# Shaping a nanobody interface against a plant SPT4 homolog

The target, a transcription elongation factor SPT4 homolog from Pentapetalae: MDRERESTRVGIAPAQIPTSFGHELRACLRCRLVKTYDQFRESGCENCSFFKMDEDNERVADCTTPNFNGIISVMDPARSWAARWLRIGKFVPGCYTLAVSEALPEDMQNLCEDERVQYVPPKRV

The starting nanobody (VHH): EVQLVESGGGLVQPGGSLTLSCAASGFTISDYDMAWYRQAPGKKRELVAGIFSDGDTGYMDSVKGRFTISRDNAKNSVYLQMNSLRAEDTAVYYCATTLGTGPALHIVWGQGTLVTVSS

Co-folded model of the target and the binder:
């Protein structure tokens, strides 16, 4: 019995891609996690719970951006070279952007200091 | 003053080969991780291959076995050897390095070099 069929090669690791509803993608300005606006509003940023984005449209708008460059899925520790390159090895599995071009608002940067978490704004040389 | 300049792109038939070069200036590549990205028309830029300061390498699954990243510290240059090219490899290829510390990654890009794989 032929079990082999011509099929599309899987070039994408199975990541939970939250795009089934057509909402815009946004990236967390601190950790670069990519989710939809609605997902950030529902559950916040899994790496940055101190932002308290859940159920708070203003916090989602302040702490995420639609302006990001590139996406990579990081779903398996065995694929750690990309996570190492992106310096996200301590973060949850998910989709991440390669870069954001906007900085956190000043009050959110102060929150990072208060929580004793590292934040480095973009555009460092 | 940090600059990355890619070269070596061109038109090639499926199954062909190309070597891309990235000349760096303003910093010493041996101290940094280096990578190649590509961006096909209408698509987001994607990470293709990386070479770390300790010499370790990584590749996206679709290019493993076909592409090889390397560096020549004496020439302050990074290379991408691309073999068995496919139409899906058509893209502008960018050399990249990361600067800065912590989770807010700052990626420096070159201007890119176009690779077209077409019969």
């Amino acid at each position: 019995m032929d079990r082999e069929r011509e099929s599309t090669r899987v070039g994408i690791a199975p990541a939970q891609i939250p795009t089934s509803f057509g909402h815009e993608l946004r990236a967390c300005l601190r950790c670069r996690l990519v989710k939809t606006y609605d997902q950030f509003r529902e559950s916040g940023c899994e790496n940055c719970s101190f932002f308290k984005m859940d159920e708070d449209n203003e916090r989602v708008a302040d702490c995420t951006t639609p302006n990001f460059n590139g996406i990579i899925s990081v779903m398996d520790p065995a694929r750690s070279w990309a996570a190492r390159w992106l310096r996200i090895g301590k973060f949850v599995p998910g989709c991440y952007t390669l870069a954001v071009s906007e900085a956190l608002p000043e009050d959110m940067q102060n929150l990072c200091e208060d929580e004793r978490v590292q934040y480095v704004p973009p555009k460092r040389v | 003053e940090v600059q990355l300049v890619e070269s070596g792109g061109g038109l090639v038939q499926p199954g062909g080969s190309l070597t891309l070069s990235c000349a760096a200036s303003g910093f010493t590549i041996s101290d940094y991780d280096m990578a190649w990205y590509r961006q096909a028309p209408g698509k987001k830029r994607e990470l293709v291959a990386g070479i770390f300061s300790d010499g370790d390498t990584g590749y996206m699954d679709s290019v493993k076995g076909r592409f090889t990243i390397s560096r020549d510290n004496a020439k302050n240059s990074v290379y991408l050897q691309m073999n068995s090219l496919r139409a899906e490899d058509t893209a502008v290829y960018y050399c990249a390095t990361t600067l800065g510390t912590g989770p807010a990654l700052h990626i420096v890009w070159g201007q890119g070099t176009l690779v077209t794989v077409s019969s």

All structures and binding effects described here were computed, and none was measured. Residues are numbered sequentially along each chain, without an antibody numbering scheme.

## The binding site

The nanobody covered a helical stretch of the target. Binder Asp33, Ala35, Tyr37, Leu47, Phe52, Ala96 and Thr98 surrounded target Trp85, with Leu47 and Phe52 also reaching target Trp81. In CDR2, Asp54 and Asp56 formed salt bridges with target Arg84. CDR3 extended across target Arg32, Arg87, Phe91, Val120 and Lys123.

Each variant was made by mutating the running best nanobody, initially the starting design, and was compared with it.

## The tryptophan helix and the middle of CDR3

The first variant combined G58L in CDR2 with A104E in CDR3 and ranked far lower. Binder Gly58 had only grazed target Trp81, while Ala104 had rested against target Val120. The variant could not be placed confidently on the target. Bulk beside the tryptophan or charge beside the valine could have been responsible.

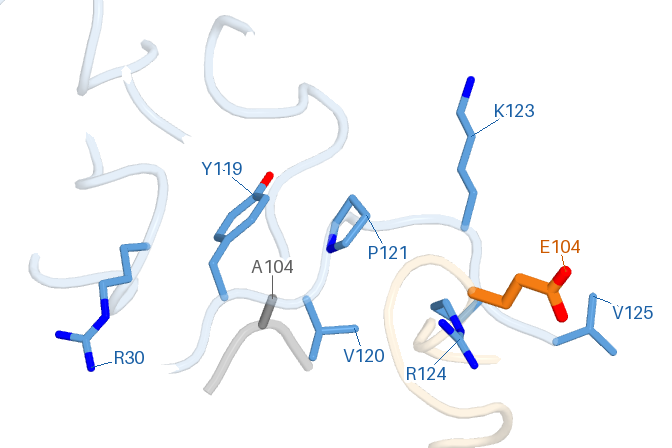
A104E laid onto the earlier pose near target Val120, Pro121 and Lys123, with the old side chain gray, the new one orange and target residues blue. In every panel, a dashed line is a polar contact in that particular model; the description keeps to bonds found in a majority of the models.

Pairing D33I in CDR1 with G50Y in CDR2 gave a large predicted loss. Binder Asp33 had lain against target Trp85, and Gly50 had made marginal contact with target Trp81. No reliable pose emerged. A tyrosine may have crowded the helix, but its effect could not be separated from that of replacing the aspartate.

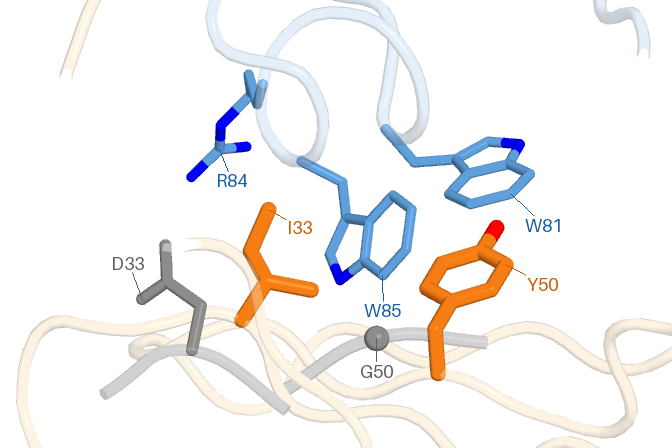
D33I and G50Y with target Trp81, Arg84 and Trp85.

P103D, in CDR3, produced a large predicted gain and became the running best. The proline had touched target Phe91 and made a backbone hydrogen bond to target Arg32. Aspartate kept the Phe91 contact, formed a salt bridge with target Arg30 and made a backbone hydrogen bond to target Gln118 instead.

Elsewhere, binder Met60 gained contacts with target Ile72 and Trp81, and binder Ala104 gained a backbone hydrogen bond to target Arg87. A carboxylate plausibly suited this arginine-rich area, although the wider adjustment may also have helped.

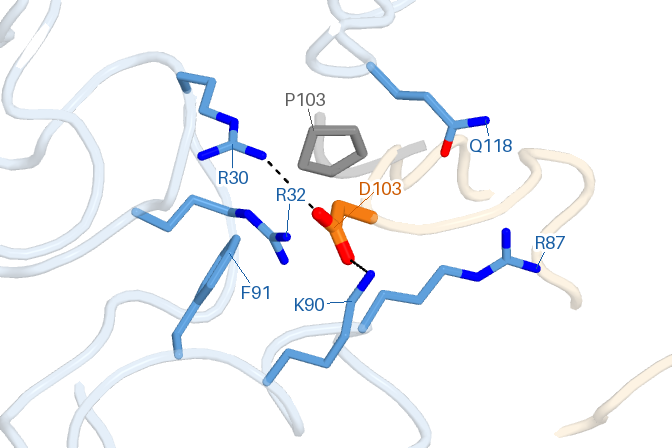
P103D with target Arg30, Arg32, Phe91 and Gln118.

With Asp103 carried forward, G58V ranked far lower. The glycine's faint contact with target Trp81 gave way to a complex too uncertain to interpret. Because this mutation stood alone, it showed that position 58 was itself sensitive. Valine branches close to the backbone and may have lacked room, or disfavored a backbone shape that glycine adopts easily.

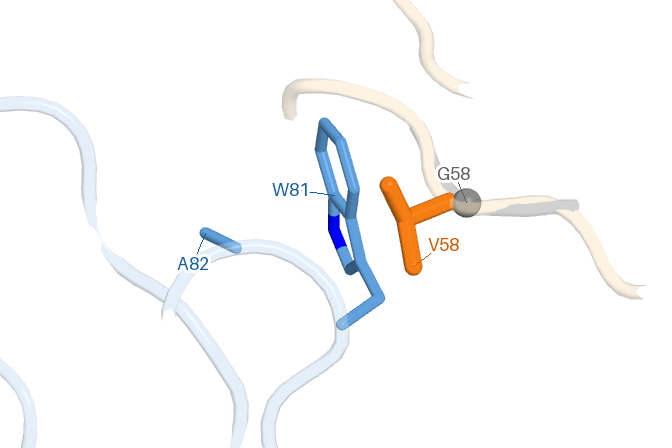
G58V laid onto the earlier pose beside target Trp81 and Ala82.

G50I together with A96L, at the base of CDR3, brought a large predicted loss. Binder Gly50 had sat at the fringe of target Trp81, and Ala96 had packed against target Trp85. The variant had no dependable pose. Hydrophobic side chains often suit tryptophan, but these may have filled space that the target's rings needed.

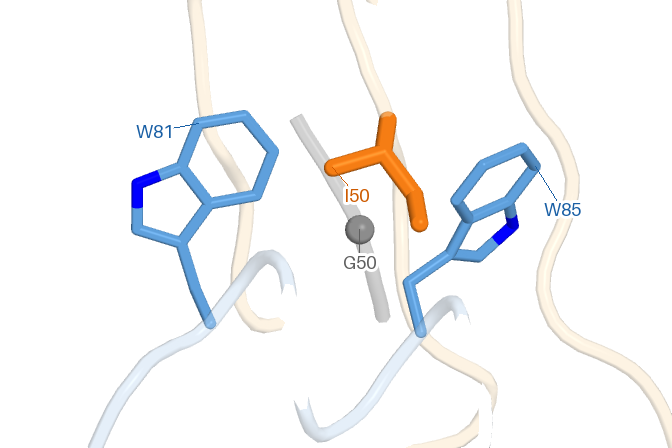
G50I beside target Trp81 and Trp85.

The D103G variant ranked lower. Glycine recovered the backbone hydrogen bond to target Arg32 but gave up the salt bridge to Arg30, the packing with Phe91 and the bond to Gln118. Binder Met60 also lost its contacts with target Ile72 and Trp81. This suggested that the aspartate side chain contributed something beyond the removal of a rigid proline.

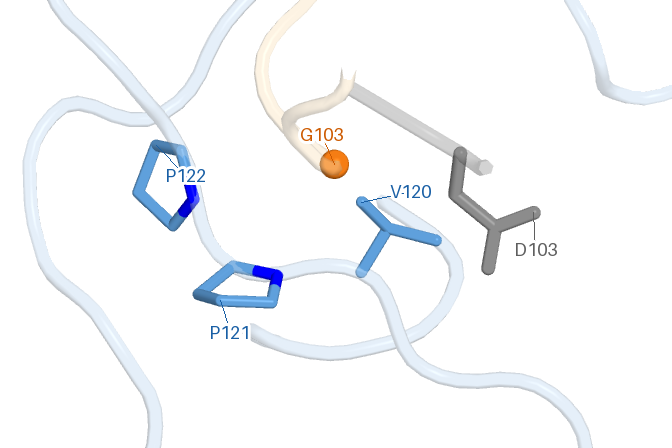
D103G, with the old binder laid onto the new pose, near target Val120, Pro121 and Pro122.

## Around target Trp85, Arg87 and Trp81

Introducing A96M and T98D into CDR3 led to a large predicted loss. Both original residues had packed against target Trp85, and the new ones could not be located with confidence. Methionine may have been too long, or a carboxylate too costly to shield from water beside the ring. Neither mutation was tested alone.

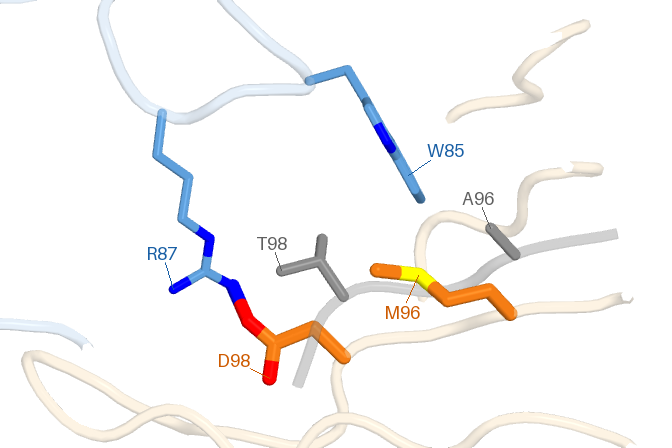
A96M and T98D with target Trp85 and Arg87.

G100W, further along CDR3, ranked far below the running best. Glycine had made a backbone hydrogen bond to target Arg87, whereas the variant lacked a credible binding arrangement. Such a bond requires the main chain to approach closely, which a large indole ring could have prevented.

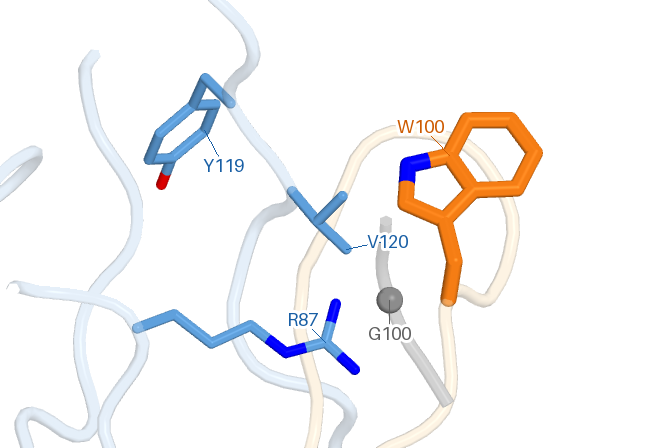
G100W laid onto the earlier pose near target Arg87, Tyr119 and Val120.

For the CDR2 pair G50D and Y59Q, the result was a large predicted loss. Binder Gly50 had skimmed target Trp81, and Tyr59 had made a backbone hydrogen bond to it. No trustworthy pose remained. Glutamine could in principle keep a backbone bond, so charge near the tryptophan was a plausible cause, though an unproven one.

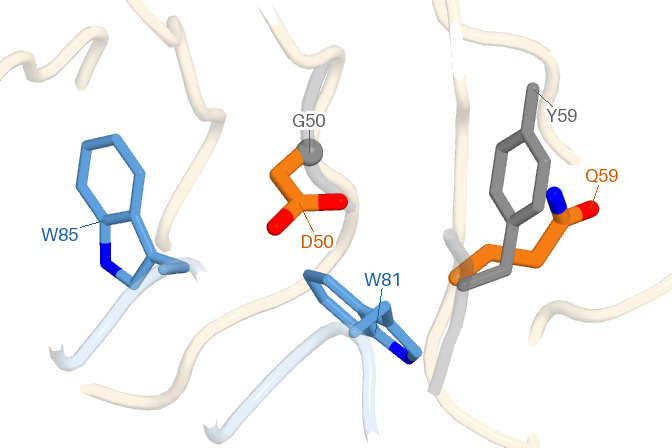
G50D and Y59Q laid onto the earlier pose beside target Trp81 and Trp85.

The variant carrying F52W and G58M ranked far lower. Binder Phe52 had spanned target Trp81, Arg84 and Trp85, with Gly58 at the edge of Trp81. The new contacts were too uncertain to read. Since a mutation at position 58 had already been damaging alone, this result said little about tryptophan at position 52.

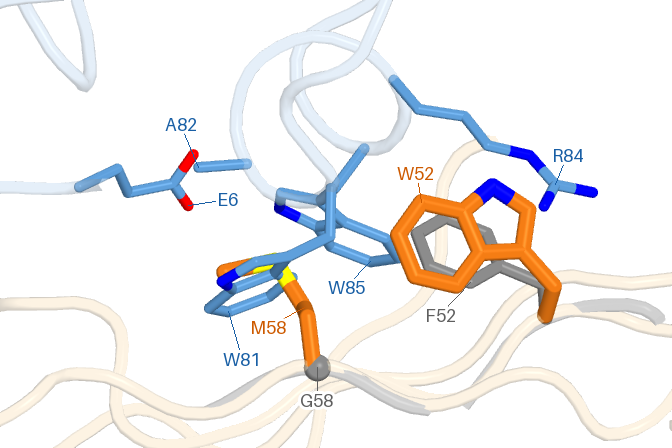
F52W and G58M laid onto the earlier pose near target Trp81, Arg84 and Trp85.

## The Arg30 patch and the helix face

D103N gave a predicted loss. Asparagine still packed against target Phe91, made backbone hydrogen bonds to target Arg32 and Gln118, and added packing and side-chain hydrogen bonding with Gln118. However, the salt bridge to target Arg30 disappeared, and binder Leu105 lost contact with target Arg87.

Asparagine resembles aspartate in shape but is neutral. With proline, glycine and asparagine all ranking below aspartate, negative charge was the likeliest advantage at this position.

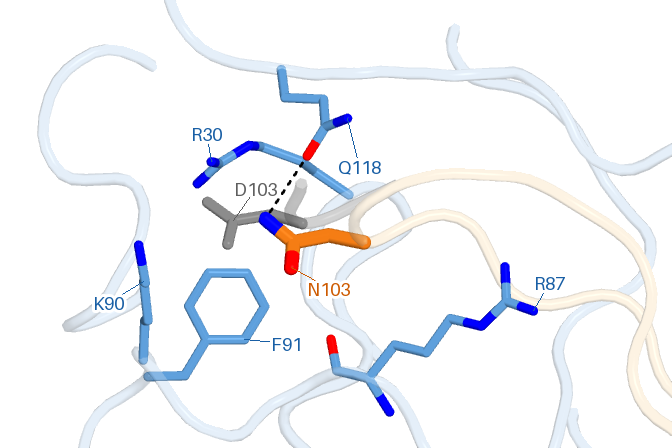
D103N with target Arg30, Arg87, Phe91 and Gln118.

With F52G, the design ranked far lower. The mutation removed the ring that had lain across target Trp81, Arg84 and Trp85, and no convincing pose was found. Lost packing was the simplest explanation, although glycine may also have loosened CDR2.

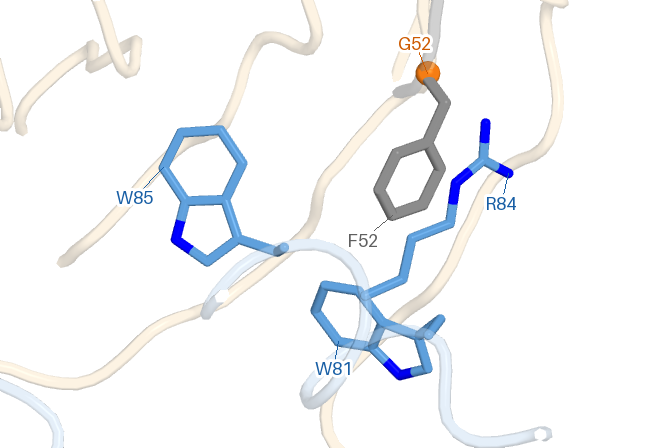
F52G laid onto the earlier pose beside target Trp81, Arg84 and Trp85.

## The flanks of CDR3 and CDR2

Combining T98N and H106E in CDR3 yielded a predicted gain, and both joined Asp103 in the running best. Binder Asn98 kept threonine's packing against target Trp85 and added a hydrogen bond to that residue's backbone. Binder Glu106 kept histidine's contacts with target Val120 and Lys123 and added a salt bridge to the lysine.

Binder Ile107 also reached target Trp85, while binder Ala104 and Leu105 lost their contacts with target Arg87. Each mutation added a polar interaction while preserving its own packing, so either or both could have supplied the gain.

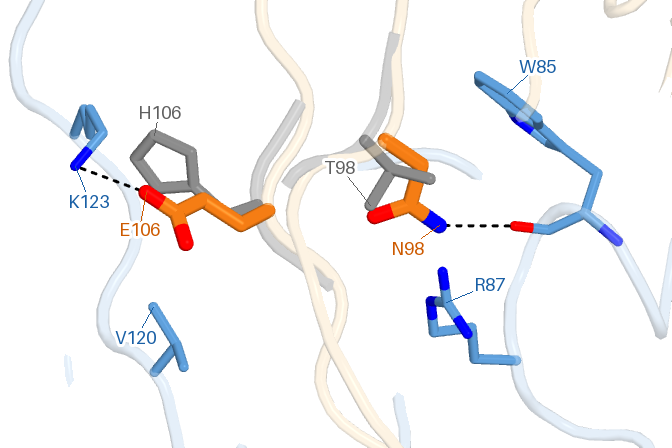
T98N and H106E with target Trp85, Arg87, Val120 and Lys123.

On that background, T97V left the ranking essentially unchanged and was not kept. Threonine and the similarly shaped valine both only brushed target Trp85, suggesting that the hydroxyl mattered little. A salt bridge appeared between binder Asp33 and target Arg87 without a clear predicted benefit.

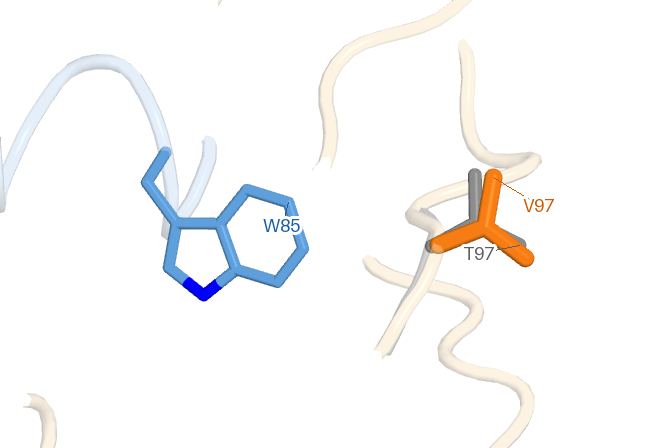
T97V beside target Trp85.

G58N ranked lower than the running best. Asparagine packed against target Trp81, which glycine had hardly reached. Binder Asp33 gained a salt bridge to target Arg87, and binder Gln39 a hydrogen bond to target Asn69. In exchange, binder Tyr59 lost its backbone hydrogen bond to target Trp81, Thr101 its hydrogen bond to target Gln118, and Asp103 its salt bridge to target Arg30. Accommodating a side chain here appeared to shift the interface at the expense of existing contacts.

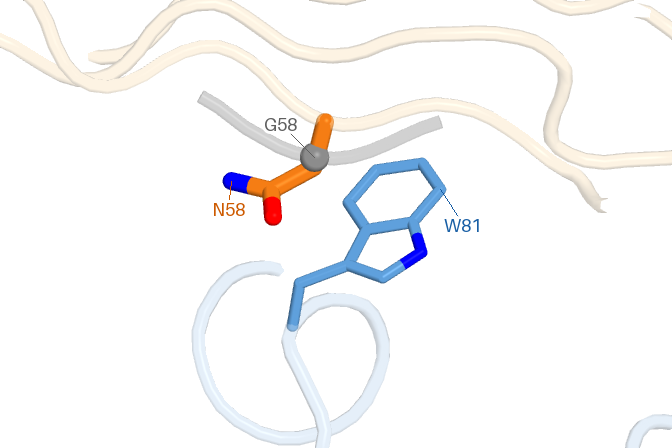
G58N beside target Trp81.

## The whole interface

The best design overall carried P103D, T98N and H106E: EVQLVESGGGLVQPGGSLTLSCAASGFTISDYDMAWYRQAPGKKRELVAGIFSDGDTGYMDSVKGRFTISRDNAKNSVYLQMNSLRAEDTAVYYCATNLGTGDALEIVWGQGTLVTVSS

It ranked far higher than the start, and its interface was predicted with moderate confidence.

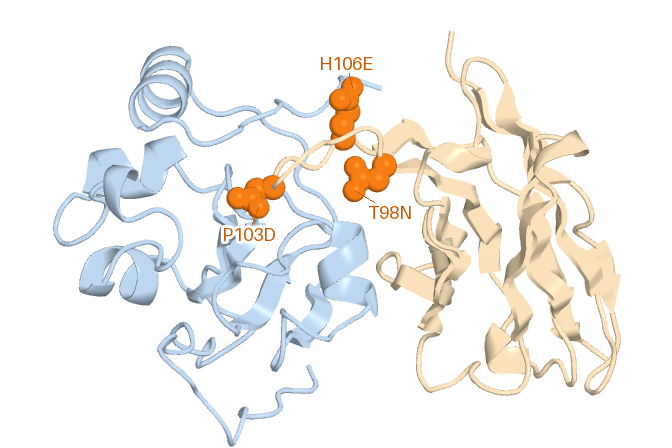
The final complex, with the target pale blue, the binder pale orange and the side chains that differ from the start as orange spheres.

The predictions favored a close fit around target Trp81 and Trp85. Binder Phe52 supplied an aromatic surface, supported by framework Tyr37 and Leu47, while small Ala35 and Ala96 lay against Trp85. Asn98 offered that tryptophan both packing and a hydrogen bond to its backbone.

Around this core, the predictions favored acidic side chains facing the target's basic ones. The evidence was strongest for Asp103 opposite Arg30. Glu106 opposite Lys123 was tested only alongside Asn98, and Asp54 and Asp56 opposite Arg84 were never varied.

The changes to avoid, by these predictions, were removing the ring at binder position 52, neutralizing position 103, and adding bulk at Gly58 or Gly100. Larger residues at Gly50 and Ala96 also looked unfavorable, though they appeared only in pairs. Acidity was no general remedy, since the paired variants with carboxylates at 50, 98 or 104 all ranked far lower. The favored binder left room for the target's tryptophans and placed negative charge where a positive partner was within reach.